Minibinder variants against the BTB domain of mimivirus R61

The target was the BTB domain of the putative BTB/POZ domain and WD-repeat protein R61 from Acanthamoeba polyphaga mimivirus.

Target sequence: SNINLILNDEHHTETLNVDKKILIEKCEYFSRMLTQFSEINADTITIKVVDSNIAKNVIMSMFSDIDIYKN

Starting binder and first reference: QTFEYDGLTIPKLTLTYDKKTKKVIYKFEGTDKDGNKVIKVYIVESDKFDKWDFDNLTIKEITLILMDARNSLKDEDDRDFILNRIFHVLVNGQ

The predicted pose of the binder on its target:
Amino acid sequence: SNINLILNDEHHTETLNVDKKILIEKCEYFSRMLTQFSEINADTITIKVVDSNIAKNVIMSMFSDIDIYKN
Amino acid sequence: QTFEYDGLTIPKLTLTYDKKTKKVIYKFEGTDKDGNKVIKVYIVESDKFDKWDFDNLTIKEITLILMDARNSLKDEDDRDFILNRIFHVLVNGQ
């Protein structure tokens, strides 16, 4: 199933819809967040970040092996 | 904002750039969940940061330098370790 991630910084908001199972499998940070509290069943999670664009790019890189070696 | 982080073992991160060898040194010092001291060092060749001031890095710069390590390292456990720190920096500012 998918989850909507809302990434807020002071100036911008970025939104991602991604596979929740892959997030949990690939990233210990999301594994802890999505399995430890009421968020285990959440459809949408909002995360306050320093830079929403960078955070979006980092998360997207988890789903593309080619991008992590080229740029 | 429901993330709970039990970061009693968040490692200290020191980033150093050696201009002579064009290497970024990523030094992590901390304590694992069992109480053992852990020192992890990654050395990555890069000239992307030659003009950056490693004594006064911003959070965005720290994130970009960490992303370069993740993109360069091949060991999946090392890449996952770096990724988790990237998210910690992005959320907590360090």

All structures and binding effects described here were computed, and none was measured.

Design 1. According to the prediction, the D80E variant bound the target about as well as the reference. In binder helix 2, D80 had only grazed target K26. The longer glutamate lay against target E28, bringing two negative charges together. Binder E4 gained a backbone hydrogen bond to target R32, while binder V91 lost its packing against target Y29. These effects may have cancelled, and the change was not kept.

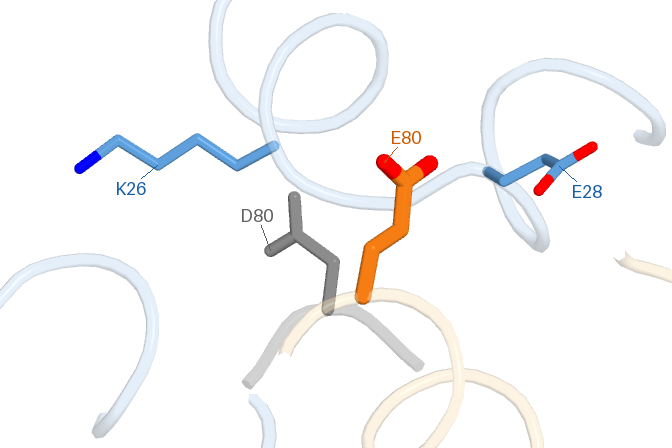
D80E with target K26 and E28, showing the old side chain in gray, the new one in orange and target residues in blue. Throughout, dashed lines are the polar contacts of just the one model drawn; a bond that most other predictions lack is treated as absent in the text.

Design 2. For the binder carrying R79W, the predicted association was on par with the reference. Neither arginine nor tryptophan made lasting contact with the target from this helix 2 position, so the large ring apparently had nothing to settle against. R79 stayed.

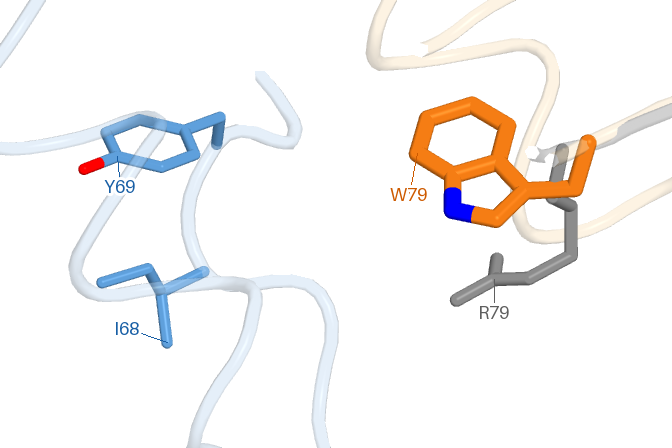
R79W with target I68 and Y69.

Design 3. Once K60I was introduced, the modelled interaction stayed about as strong. In binder helix 1, K60 had lain against target D51 and I54 and formed a salt bridge with D51. Isoleucine gave up the bridge, kept both neighbours and added target V50, while binder F3, T63 and L83 lost some packing. The new nonpolar contact may have offset the losses. K60 was retained.

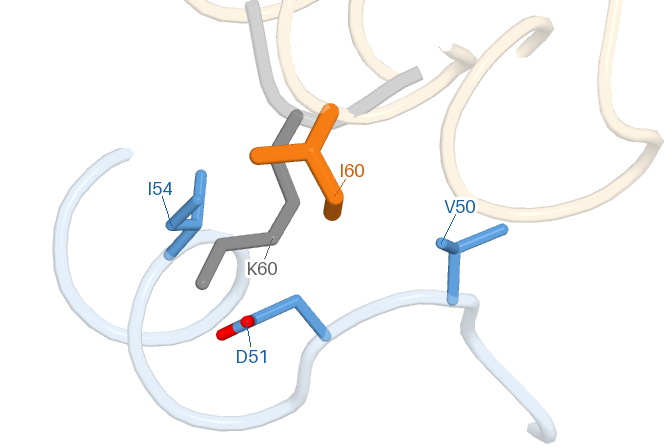
K60I with target V50, D51 and I54.

Design 4. The E4W mutant looked like a wash in the prediction. Binder loop residue E4 had no persistent target partner in the reference, and tryptophan only brushed target E28 and R32. Binder L83 also lost contact with target C27. The change was set aside.

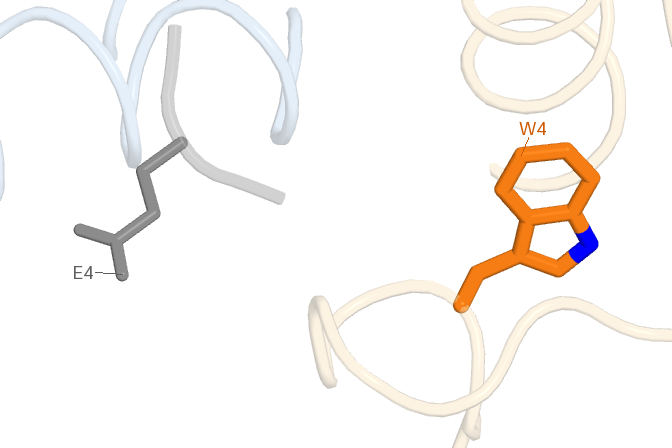
E4W, with the old binder laid onto the new pose and no target residue near enough to draw.

Design 5. For L90N, the computed binding verdict was unfavorable. In binder helix 2, L90 had rested on target I54 and A55, its backbone hydrogen-bonded to that of target V50. The asparagine variant could not be placed reliably, so its contacts were unknown. A polar amide probably suited this nonpolar patch poorly, and L90 stayed.

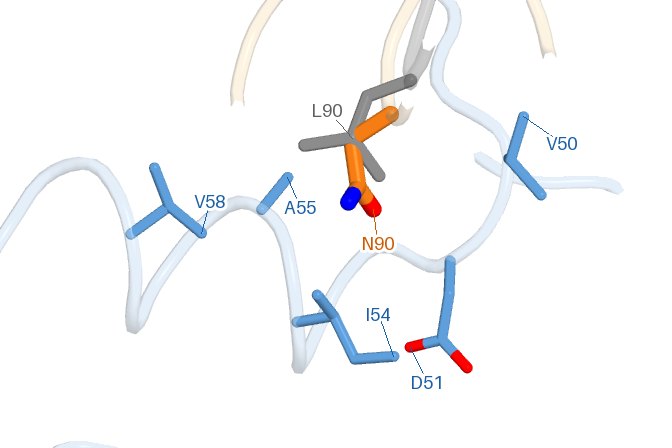
L90N with target V50, D51, I54, A55 and V58.

Design 6. Y5I against the reference was a tie in predicted binding. Binder loop residue Y5 had made no consistent contact, and isoleucine just skimmed target E28. Binder E4 gained a salt bridge with target R32, while binder L83 came away from target C27. The change was not carried forward.

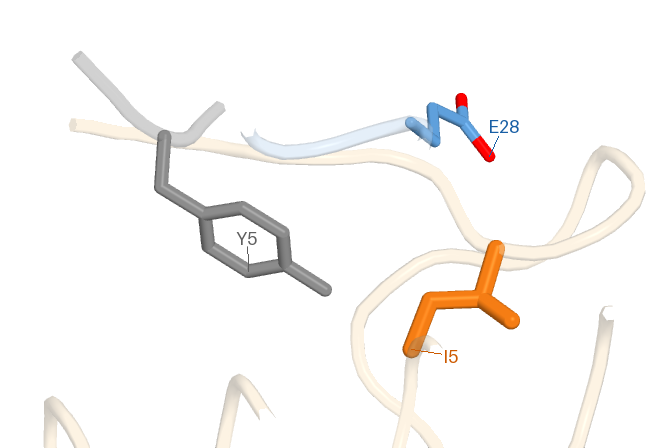
Y5I with target E28, the old binder laid onto the new pose.

Design 7. According to the prediction, the R79E variant bound much like the reference. Glutamate, like arginine and tryptophan, found no regular target partner from this helix 2 site. That probably explained why even a reversal of charge made so little difference. The reference stood.

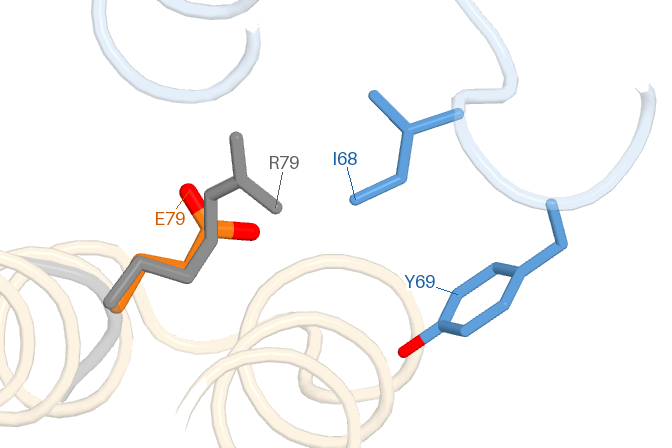
R79E with target I68 and Y69.

Design 8. For the binder carrying F87L, the computed association was level with the reference. In binder helix 2, F87 had nestled among target C27, Y29, F30, V58, I59 and M62, whereas leucine reached only Y29 and V58. The thinner packing did not explain the tie, though a smaller hydrophobic group may have sufficed. F87 was kept.

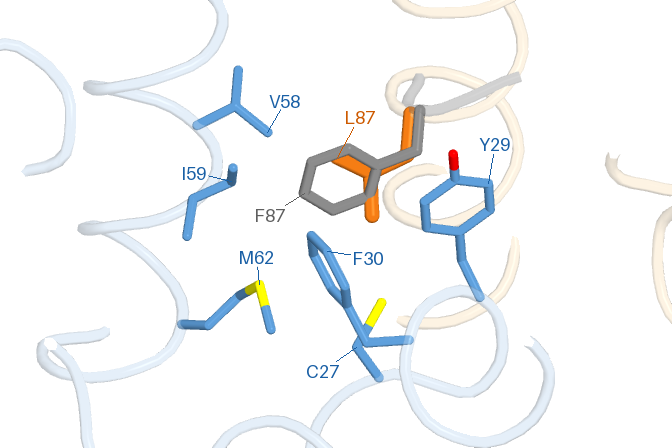
F87L with target C27, Y29, F30, V58, I59 and M62.

Design 9. With F3I introduced, the predicted strength of the interaction held roughly steady. Binder loop residue F3 had leaned on target Y29 and R32, while isoleucine met target M33, F37 and I45. Binder Y5 took over the contact with target Y29, and binder L8 the one with target R32, suggesting that the loop had rearranged to compensate. F3 remained.

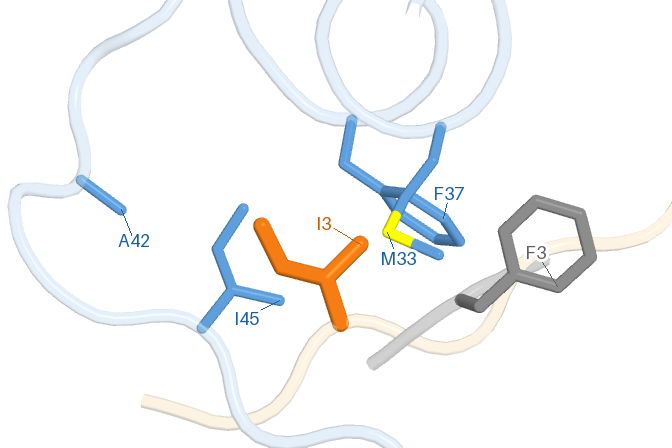
F3I with target M33, F37, A42 and I45, the old binder laid onto the new pose.

Design 10. As modelled, the E4D mutant looked like neither a gain nor a loss. Where binder E4 had lacked a steady partner, the shorter aspartate sat near the like charge of target E28. Binder L83 lost contact with target C27, and binder N84 its hydrogen bond to the target Y29 backbone. The contacts did not reveal why this cost so little. E4 stayed.

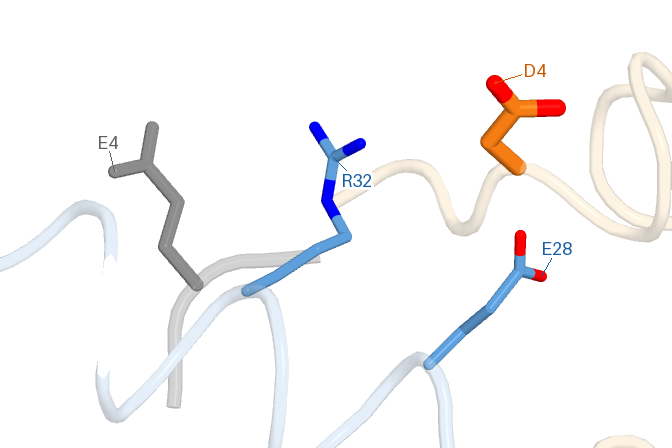
E4D with target E28 and R32, the old binder laid onto the new pose.

Design 11. For F87N, the predicted binding verdict was strongly unfavorable. The change removed the ring that helix 2 had set among target Y29, F30, V58 and their neighbours, and no trustworthy bound arrangement emerged. Since leucine had been tolerated, this pocket seemed to need hydrophobic character more than an aromatic ring. The change was dropped.

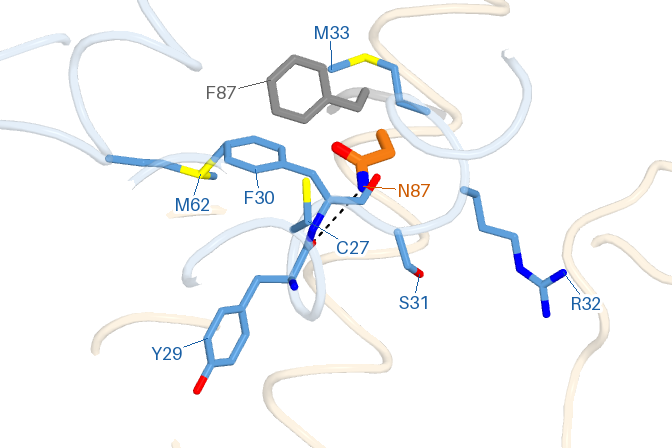
F87N with target C27, Y29, F30, S31, R32, M33 and M62.

Design 12. Between N84Y and the reference, the predicted binding advantage went to the variant. In binder helix 2, N84 had touched target E28 and hydrogen-bonded to the backbone of target E28 and Y29. Tyrosine packed against both instead, and its broad ring may have been worth more than those bonds. Binder E4 also gained a backbone hydrogen bond to target R32, and binder Y5 settled against target E28. This design became the reference.

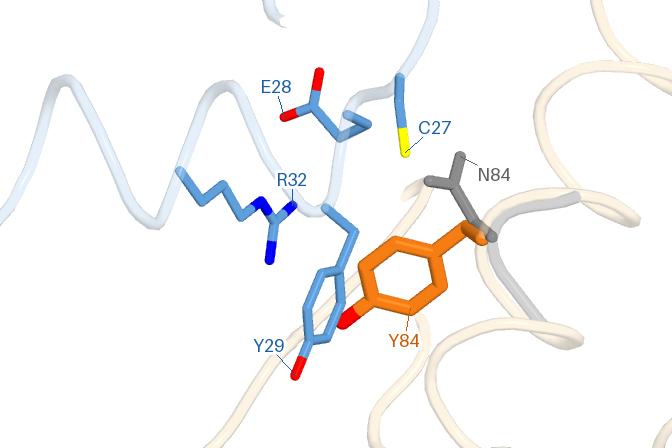
N84Y with target C27, E28, Y29 and R32.

Design 13. According to the prediction, the D6K variant bound better than the reference. Binder loop residue D6 had made no lasting contact, whereas lysine lay against target E28, where a positive charge was plausibly more welcome. Binder D80 gained a hydrogen bond to the E28 backbone despite their like charges. Binder F3 moved from target R32 to F37, and binder L64 let go of target I68 and Y69. D6K joined N84Y in the reference.

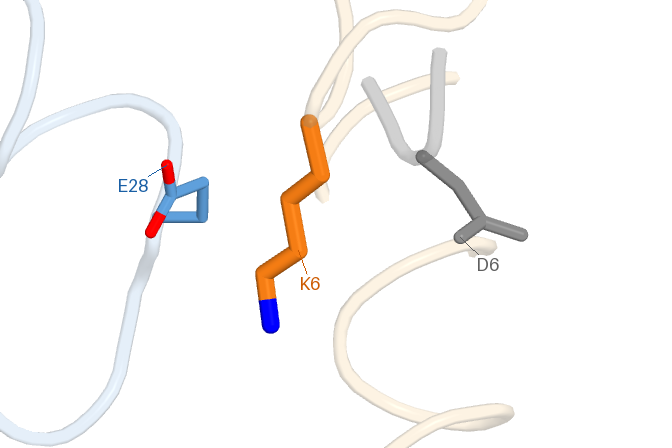
D6K with target E28.

Design 14. For the binder carrying L83F, the modelled association was heavily disfavored relative to the reference. In binder helix 2, L83 had fitted against target C27 and M62, and phenylalanine reached target V58 as well. Binder L64 and M67 picked up target Y69 and I68, respectively, but binder F3 lost target F37 and binder K6 lost target E28. The ring may have been too bulky, shifting the binder at the loop's expense. L83 stayed.

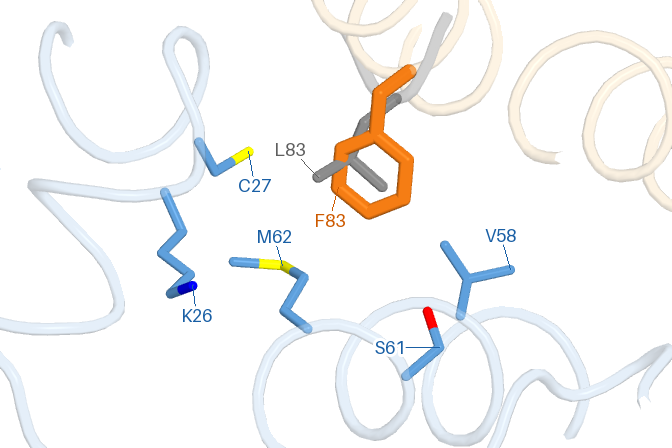
L83F with target K26, C27, V58, S61 and M62.

Design 15. Once M67I was introduced, the predicted interaction strengthened. Both side chains rested on target V58 from binder helix 1. Binder R70 regained the hydrogen bond to target S61 seen in the starting design, while binder F3 lost target Y29 and F37, and binder T63 lost target I54. The compact, less flexible isoleucine may have seated the helix better, although the contacts left the cause unclear. M67I was carried into the reference.

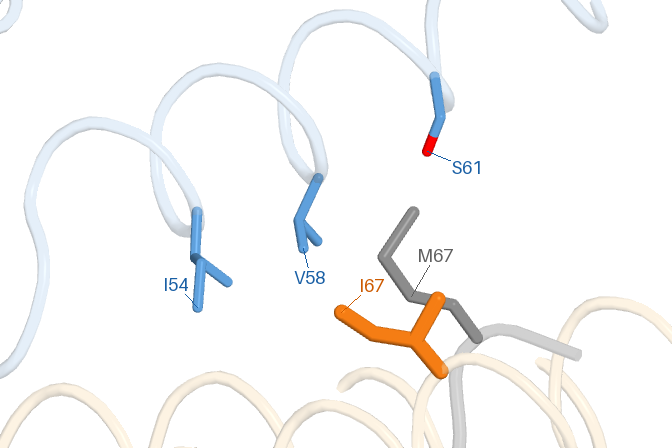
M67I with target I54, V58 and S61.

Design 16. The I59A mutant looked like a wash in the computation. Alanine still reached target V50 from binder helix 1, suggesting that a small side chain was enough there. Binder L64 gained packing on target I54 and binder V91 on target Y29, while binder K6 and D80 parted from target E28. I59 was retained.

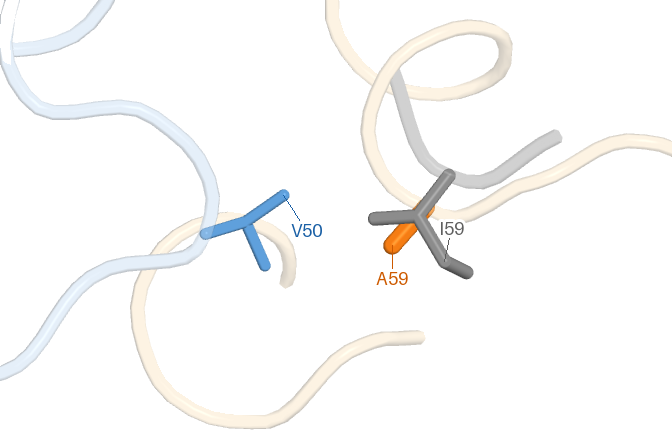
I59A with target V50.

Design 17. For Y84N, which restored the starting residue, the computed binding verdict was unfavorable. Tyrosine's packing against target E28 and Y29 gave way to hydrogen bonds with the backbone of target K26 and E28. Binder K6 and D80 also lost target E28, and new contacts from binder I67, N71 and L90 apparently did not compensate. As in design 12, ring packing seemed the more valuable, and Y84 stayed.

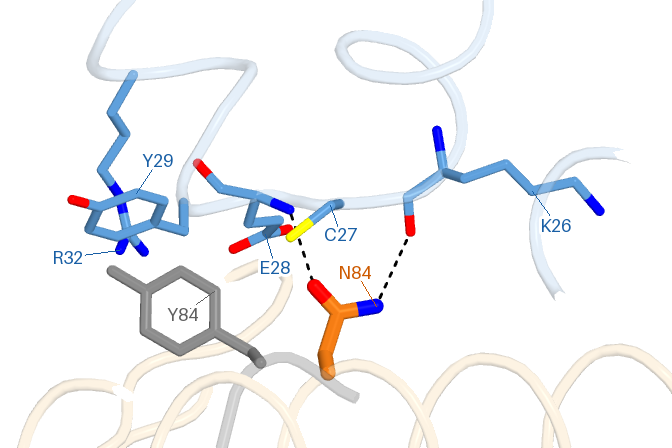
Y84N with target K26, C27, E28, Y29 and R32.

Design 18. Between V91D and the reference, the predicted binding advantage went to the reference by a wide margin. In binder helix 2, V91 had lightly brushed target Y29, I47, K48 and V49. Aspartate lay against target Y29 and hydrogen-bonded to it, but this probably could not repay the cost of stripping water from a charge in largely nonpolar surroundings. The change was dropped.

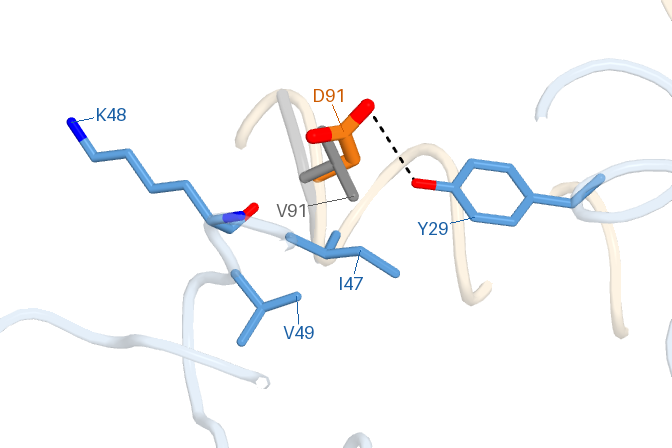
V91D with target Y29, I47, K48 and V49.

The best overall was design 15, which carried D6K, M67I and N84Y and was predicted to bind far better than the starting binder, with a confidently modelled interface.

Final sequence: QTFEYKGLTIPKLTLTYDKKTKKVIYKFEGTDKDGNKVIKVYIVESDKFDKWDFDNLTIKEITLILIDARNSLKDEDDRDFILYRIFHVLVNGQ

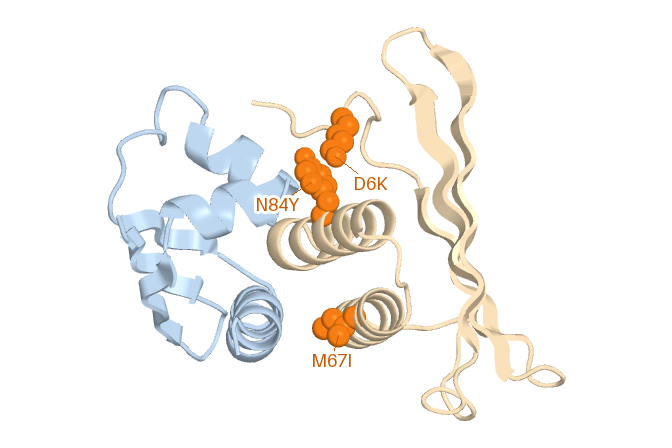
The whole final complex, with the target pale blue, the binder pale orange and the side chains that differ from the start as orange spheres.

Against this target, the predictions favored a hydrophobic face on binder helix 2. That meant phenylalanine or leucine at 87 in the pocket by target Y29 and V58, leucine at 83 against target C27 and M62, and nonpolar valine at 91. It also meant leucine at 90, against target V49 and A55 and backbone-bonded to target V50. Around this core, they favored tyrosine at binder position 84 over target E28 and Y29, isoleucine at 67 on target V58, and positively charged lysine at 6 beside target E28. The changes tried at binder positions 3, 4, 5, 59, 60, 79 and 80 made little predicted difference. The predictions argued against polar asparagine at 84, 87 or 90, a negative charge at 91 and the bulk of phenylalanine at 83, even where such a change added contacts.